Mutations in a minibinder against a Bacteroidales glycosyltransferase

The target is a glycosyltransferase from Bacteroidales.

Target sequence: DKLTFFQQADIFALPTFNECFPLVLLEAMEQGLPCISSAVGGTPEIVDEGKTGFLVPCKEVHPLAERIGLLLNNETLRQQMGKAGKKKFENKYTLQCFENNFKKCLEKCLEAE

Starting binder sequence: SKEEELEEAIEEFREAMLELAEKSGSVRVAIRRKGMSEDELIEKFQEFAEIMRKMYEEAESSNRPYYFYIHSHN

This is the structural model for those sequences.
């Protein structure tokens, strides 16, 4: 059902006040969904404003309705942002990319000796 | 106009969603825009705003997120 949740949708919104690093954004990006997220915790690192989605201030969320409306009315933008988000996910957040970066960091530490 | 009605429905939905998110800690929303007319969008945003307001009355701060999937029944 969670996979169906993302696969059938074409917009994802995370208006949260309490999340530090919401893995759910990564799941949405993996499925090619443009994301509108509160700018809290690690979300500014995950969402690239204007490219993969939109960040809205958590204390002042007046633009949230505007961003929802914008994505509802612009299929090309939804597809462009979703594609950009999926590409970022594939380049940065896959388990394989994480393991490769960790191995490189370890190698550098060993070489510094 | 229809555009104004949709804007009002989205704003009403936004208000309900943010109130629930503030009280509960986490709300997650997915929308399937494809296949819905503007009339259907208006109806669904009004419907989910009412659902969220009812959940707000019973909401407690918890670790379980609320998930909403807005789509047509077709």
């Amino acid at each position: 059902d969670k996979l169906t949740f993302f696969q059938q949708a074409d917009i994802f919104a995370l208006p949260t006040f309490n999340e530090c690093f919401p893995l759910v954004l990564l799941e949405a990006m993996e499925q090619g969904l443009p994301c509108i997220s509160s700018a809290v915790g690690g979300t500014p690192e995950i969402v690239d404003e204007g490219k993969t989605g939109f960040l809205v201030p958590c204390k002042e969320v007046h633009p949230l309705a505007e961003r929802i409306g914008l994505l509802l009315n612009n299929e090309t933008l939804r597809q462009q942002m979703g594609k950009a988000g999926k590409k970022k996910f594939e380049n940065k957040y896959t388990l394989q990319c994480f393991e490769n970066n960790f191995k490189k960091c370890l190698e550098k530490c060993l070489e510094a000796e | 106009s229809k555009e104004e009605e949709l804007e009002e429905a989205i704003e009403e939905f936004r208000e309900a969603m943010l109130e629930l998110a503030e009280k509960s800690g986490s709300v997650r929303v997915a929308i399937r825009r494809k296949g819905m007319s503007e009339d259907e969008l208006i109806e669904k945003f009004q419907e989910f705003a009412e659902i969220m307001r009812k959940m707000y009355e019973e909401a407690e701060s918890s670790n379980r997120p609320y998930y909403f999937y807005i789509h047509s029944h077709n």

All structures and binding effects here are computed, not measured.

Round 1. Lys34→Ser changes a binder loop residue whose backbone hydrogen-bonds to target Asp10. Once it is made, the binder is predicted to grip about as tightly as the reference (the best design so far, here the starting one). Serine keeps that bond and adds another to Asp10, but binder Tyr69 loses one to target Gln8, perhaps cancelling the gain. The reference stands.

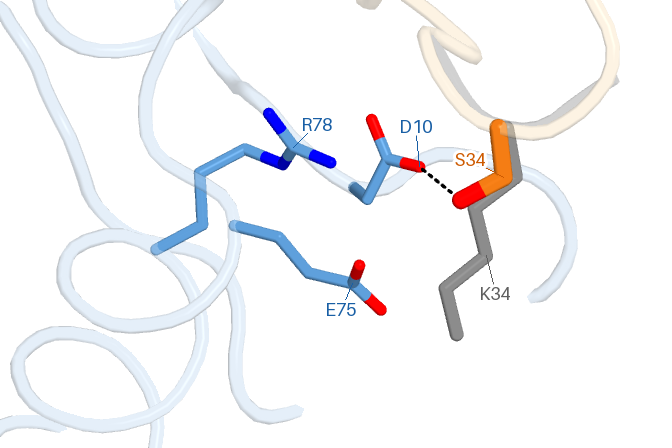
Lys34→Ser near target Asp10, Glu75 and Arg78, with the old side chain gray, the new one orange and target residues blue. Only one of the repeated predictions is pictured each time, with dashes for its possible hydrogen bonds; some don't hold up in repeat predictions, and the text doesn't count them.

Round 2. Val29→Arg alters the binder's first strand where its backbone pairs with target Ala13. Introducing it sharply decreases predicted affinity, and no reliable bound structure emerges. A long, charged side chain probably fits poorly where the strands meet.

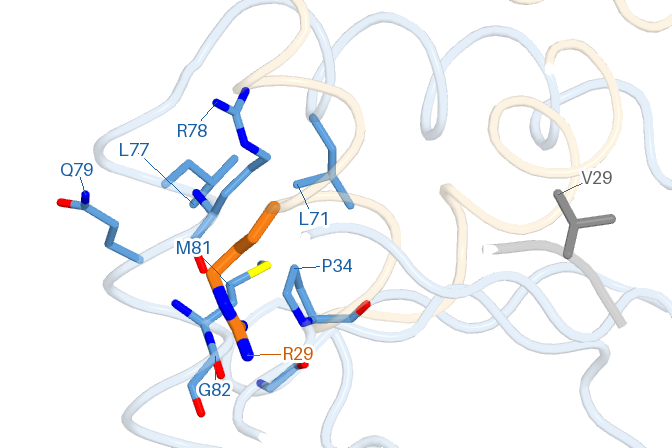
Val29→Arg laid onto the earlier design's pose, with target residues including Leu71, Leu77 and Arg78.

Round 3. Ala21→Gly/Arg32→Lys/Tyr69→Glu replaces a first-helix residue touching target Phe17, a strand residue touching target Gln8, and a second-strand tyrosine that lies against target Phe5, Gln8 and Ala9 and hydrogen-bonds to Gln8. With the reference as baseline, the set greatly lowers predicted affinity, leaving the binder's placement uncertain. Glycine may weaken the helix and glutamate may suit the aromatic neighbor poorly, but the effects cannot be separated.

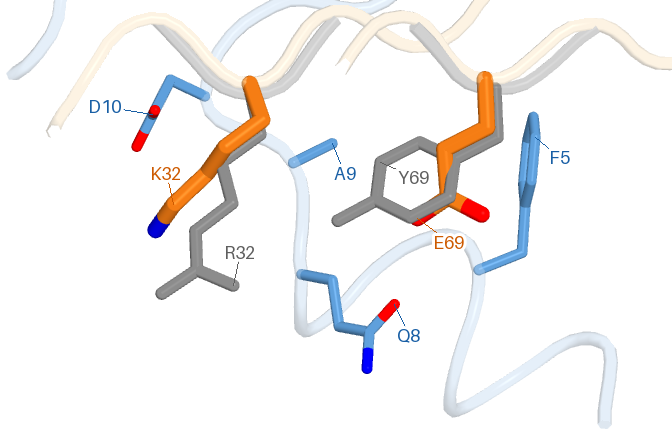
Tyr69→Glu and Arg32→Lys near target Phe5, Gln8, Ala9 and Asp10.

Round 4. Val29→Tyr returns to the residue paired with target Ala13. The resulting complex is likely far looser than with the reference, and has no dependable geometry. Since tyrosine is uncharged, bulk is a plausible problem shared with arginine.

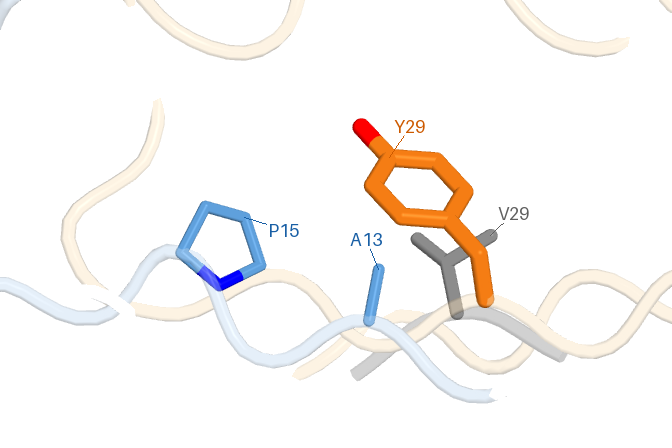
Val29→Tyr near target Ala13 and Pro15.

Round 5. Phe68→Arg changes a second-strand residue that only grazes target Phe5. Per the model, it probably lowers affinity drastically, and the binder finds no convincing placement. So slight a contact does not explain the loss; the phenylalanine may instead support the binder's own fold.

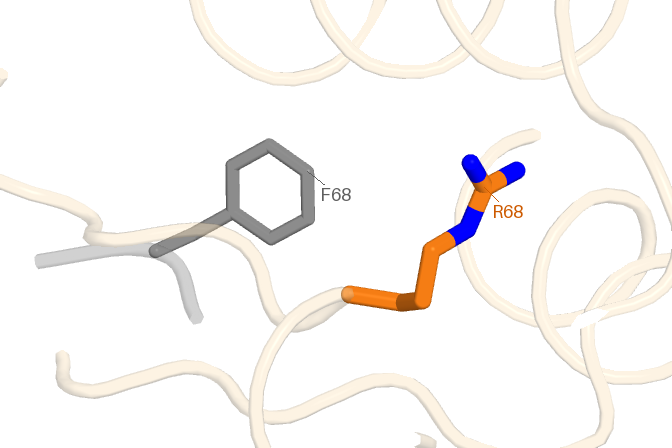
Phe68→Arg laid onto the earlier design's pose, with no target residue close enough to be drawn.

Round 6. Glu40→Gln/Phe45→Leu/Glu60→Asp alters two residues in the binder's second helix and one in a loop; only Phe45 has a steady contact, with target Leu72. Once these are made, the binder is expected to grip more tightly than the reference. Leu45 scarcely reaches Leu72, but binder Ile31 and Leu41 now rest on it, and binder Phe13 meets target Ile68, while binder Leu18 leaves target Leu64. The smaller side chain may let its neighbors settle against this hydrophobic helix face, although no mutation is isolated. This design becomes the reference.

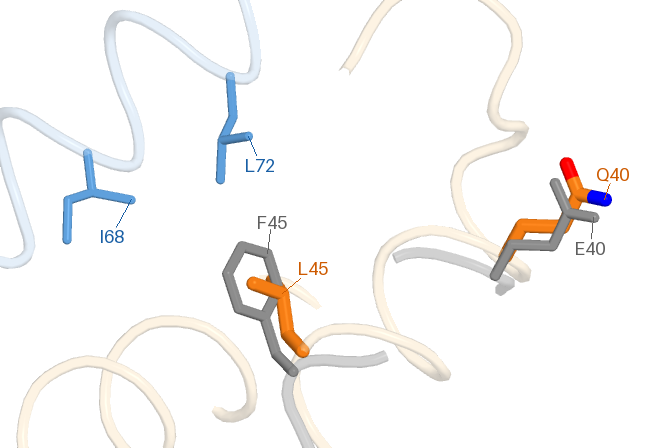
Phe45→Leu and Glu40→Gln with target Ile68 and Leu72.

Round 7. Glu22→Gln/Lys34→Ala/Leu45→Ala changes residues that respectively lie against target Phe17, bond through the backbone to target Asp10, and brush target Leu72. Introducing them strongly decreases predicted affinity. Gln22 and Ala34 keep the old contacts, but Ala45 has none, and amid other shifts binder Phe13 loses target Ile68. Alanine at 45 may leave a cavity that undoes the earlier repacking, though the other mutations could contribute.

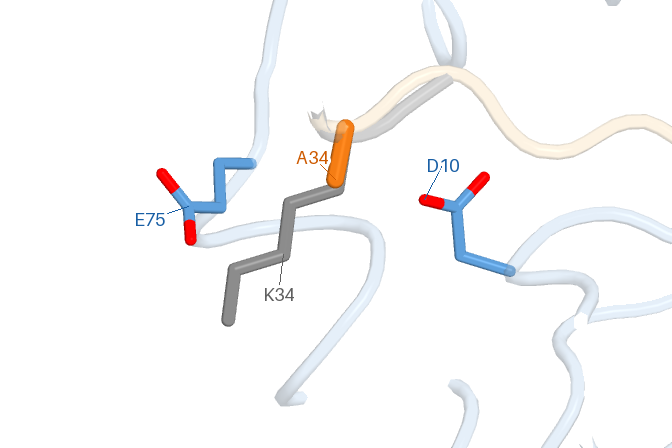
Lys34→Ala near target Asp10 and Glu75.

Round 8. Glu22→Asp shortens the first-helix residue lying against target Phe17. Relative to the reference, it keeps predicted affinity near baseline. Aspartate retains Phe17 and forms a salt bridge with target Lys59, and binder Leu18 regains target Leu64. An exposed ion pair competes with water, which may explain the lack of benefit. The mutation is not kept.

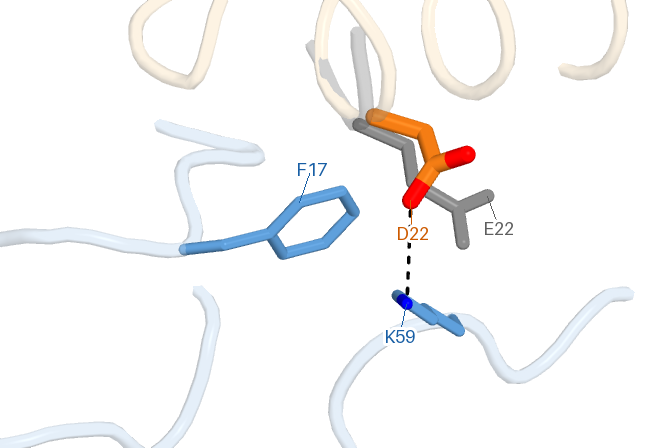
Glu22→Asp with target Phe17 and Lys59.

Round 9. Arg33→Gln replaces a loop residue whose backbone bonds to target Asp10 and which hydrogen-bonds to the backbone of target Leu72. It also lies against Leu72 and the like-charged target Arg78. The mutant complex is likely much looser than with the reference, with no well-defined binding mode. Arginine's reach and hydrogen bonding at the end of the target helix apparently outweigh any repulsion.

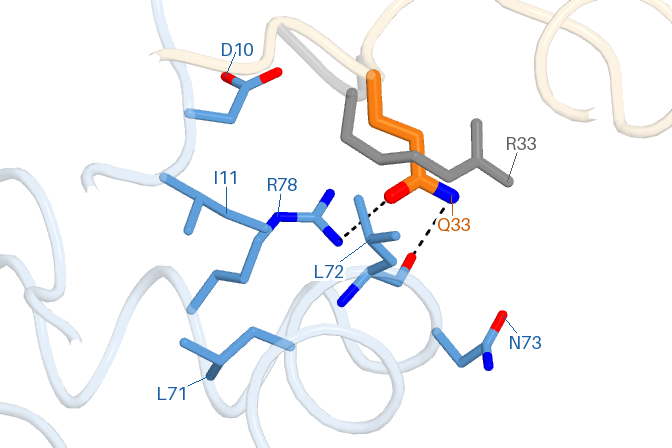
Arg33→Gln near target Asp10, Leu72, Asn73 and Arg78.

Round 10. Arg14→Tyr/Val29→Thr/Ala30→Leu changes a first-helix residue touching target Val61, Leu64 and Ala65, and strand residues that meet target Ala13 and Phe5, respectively. Per the model, the combination probably lowers affinity. Thr29, similar in shape to valine, preserves the strand pairing, and Leu30 spreads over target Phe5, Phe6, Ala9 and Phe12. Tyr14 touches target Leu64 and Ile68, while binder Phe13 and Met17 lose Ile68 and Leu64, respectively. The added bulk may displace useful packing, but the cause is not isolated.

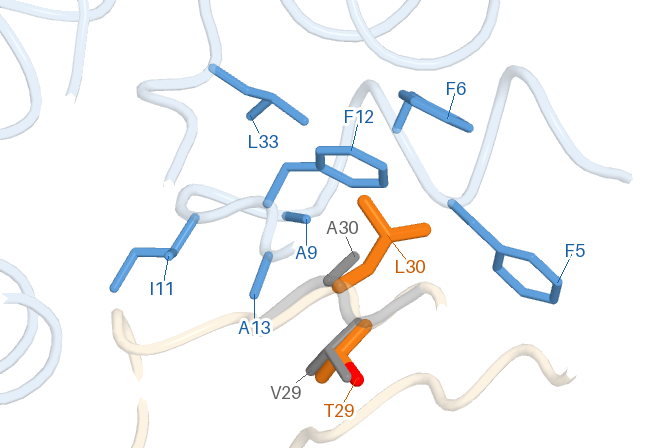
Ala30→Leu and Val29→Thr near target Phe5, Phe6, Ala9, Phe12 and Ala13.

Round 11. Arg14→Ala alone trims the side chain lying on target Val61, Leu64 and Ala65. Once it is made, the binder is predicted to grip more tightly than the reference. Alanine keeps Leu64 and Ala65. Binder Glu11 gains a hydrogen bond to target His62, and binder Glu15 and Leu18 reach target Val61 and Lys59, respectively, though binder Ala30 leaves target Phe5. A small, nonpolar, helix-favoring residue probably lets the two helices fit together better. This design becomes the reference.

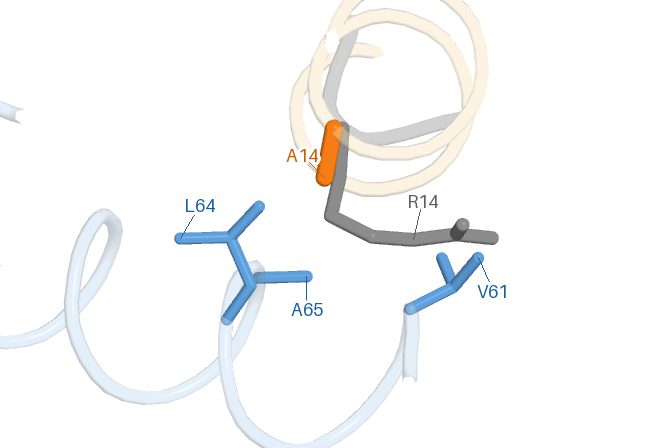
Arg14→Ala with target Val61, Leu64 and Ala65.

Round 12. Glu11→Tyr/Arg28→Asn/Glu47→Gln affects three regions. In the first helix, Glu11 bonds to target His62 and touches Ala65; in the first strand, Arg28 lies on target Phe12, Leu14 and Val24 and forms a salt bridge with target Glu19; in the second helix, Glu47 has no steady contact. Introducing the set leaves predicted affinity essentially unchanged. Tyr11 touches target Val61 instead, Asn28 keeps only Phe12, and binder Ser26 loses its bond to Glu19. New packing by binder Ala30, Tyr67 and Tyr69 around target Phe5 and Gln8 may compensate. The reference stands.

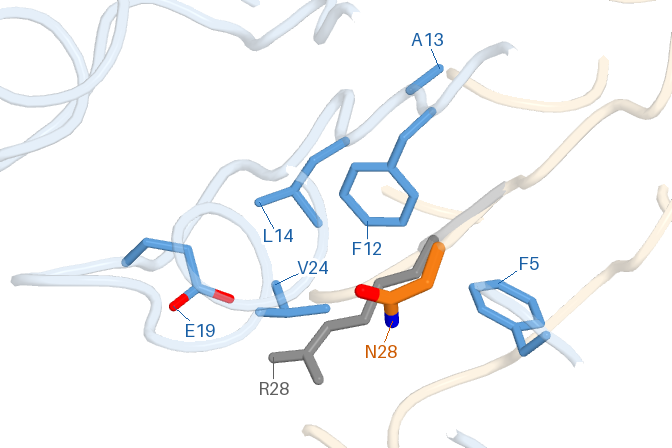
Arg28→Asn near target Phe12, Leu14, Glu19 and Val24.

Round 13. Ala21→Arg/Val29→Lys/Arg33→Leu changes the residues that meet target Phe17, Ala13 and the Asp10/Leu72 region, respectively. With the reference as baseline, it steeply lowers predicted affinity, and no trustworthy complex forms. A long side chain at 29 and the loss of Arg33 each echo earlier losses, so the effect of Arg21 cannot be read.

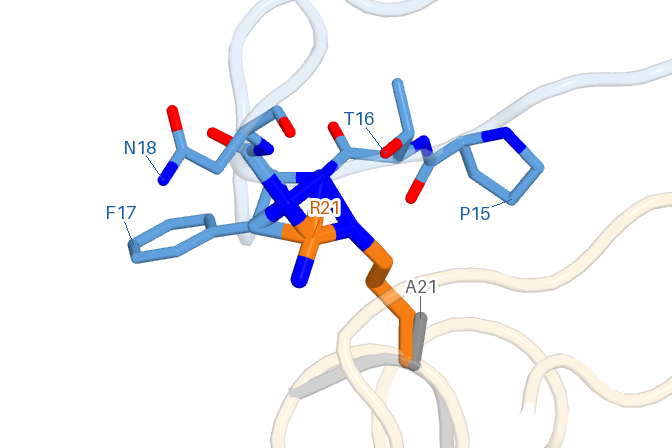
Ala21→Arg near target Pro15, Thr16, Phe17 and Asn18.

Round 14. Leu6→Glu/Glu11→Asp/Arg32→Lys alters a first-helix residue skimming target Asn73, the glutamate meeting target His62 and Ala65, and the arginine on target Gln8. The complex is likely about as tight as with the reference, which is retained. Glu6 hydrogen-bonds to Asn73, Asp11 loses His62, and Lys32 shifts to target Ala9. Gains and losses may balance. Lysine's tolerance here suggests that the loss in round 3 arose at position 21 or 69.

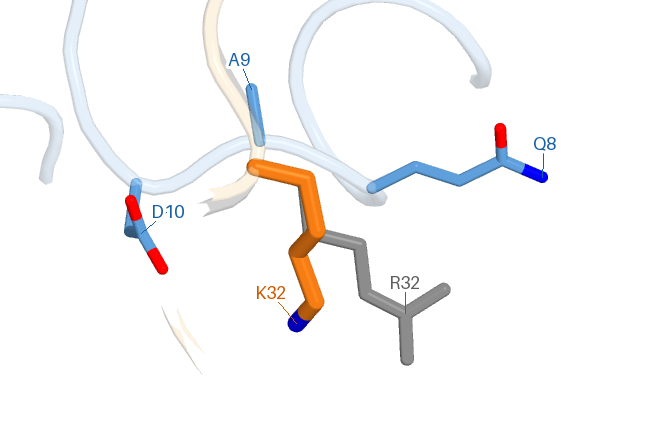
Arg32→Lys near target Gln8, Ala9 and Asp10.

Round 15. Leu6→Glu alone changes the residue skimming target Asn73. Per the model, it probably does not alter affinity appreciably. The hydrogen bond to Asn73 forms again, but at the interface's edge it may merely replace one to water. The mutation is not kept.

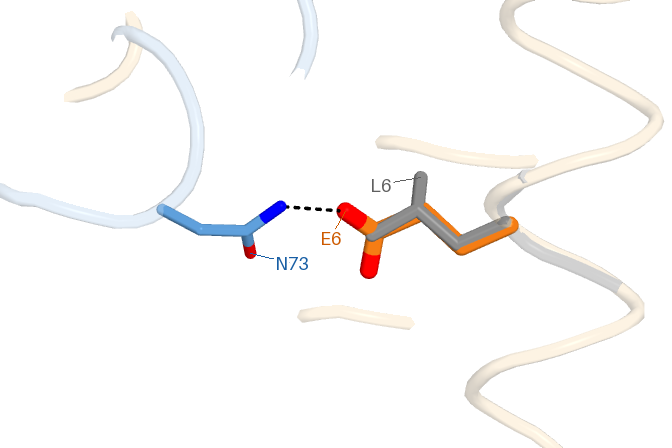
Leu6→Glu with target Asn73.

Round 16. Arg28→Asn alone replaces the residue spanning target Phe12, Leu14, Val24 and Glu19. Once it is made, the binder is expected to grip about as tightly as the reference. Again only Phe12 remains and binder Ser26 loses Glu19, while binder Ala30 and Tyr67 gain target Phe5. The salt bridge thus appears dispensable, perhaps offset by this packing. The reference stands.

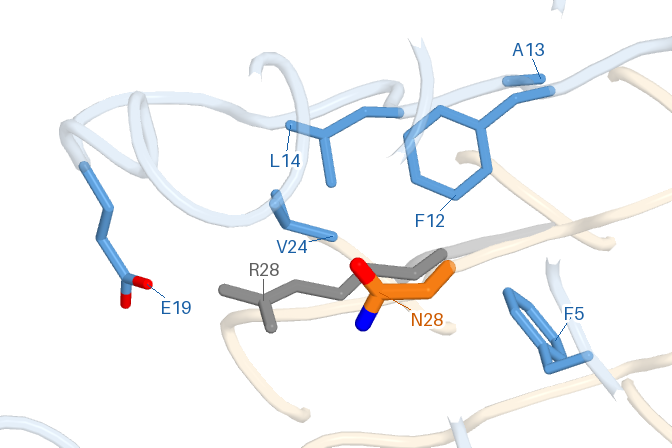
Arg28→Asn near target Phe5, Phe12, Leu14, Glu19 and Val24.

The best design overall comes from round 11 and carries Arg14→Ala/Glu40→Gln/Phe45→Leu/Glu60→Asp. It is predicted to bind far better than the starting design, with a confidently modelled interface.

Final binder sequence: SKEEELEEAIEEFAEAMLELAEKSGSVRVAIRRKGMSEDQLIEKLQEFAEIMRKMYEEADSSNRPYYFYIHSHN

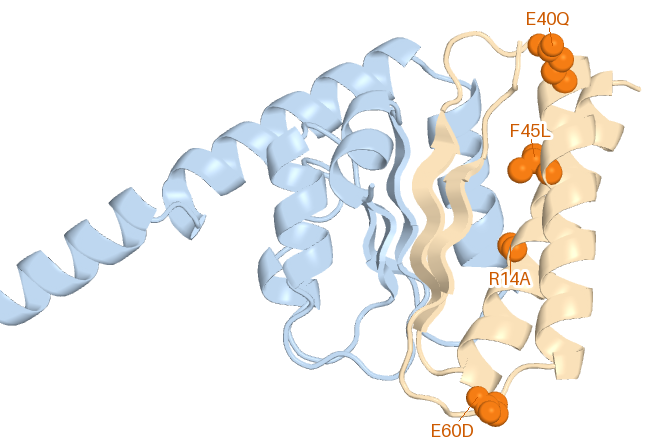
The whole final complex, with the target pale blue, the binder pale orange and side chains that differ from the start as orange spheres.

The predictions favor a binder that pairs a strand with the target's Asp10–Ala13 backbone and covers the target helix face formed by Val61, Leu64, Ala65, Ile68 and Leu72. On the binder, they favor compact valine at 29, arginine at 33 and small alanine at 14, with hydrophobic Ile10, Phe13, Leu18, Ile31 and Leu41 against that helix. Leucine at 45 is favored in combination, while Phe68 is best retained, as are, less certainly, Ala21 and Tyr69. Binder positions 6, 11, 28, 32 and 34 tolerate the polar substitutions tested, and added surface hydrogen bonds or salt bridges bring no clear predicted gain. The changes to avoid are long or bulky residues at 29, replacement of Arg33, arginine at 68 and, tentatively, alanine at 45.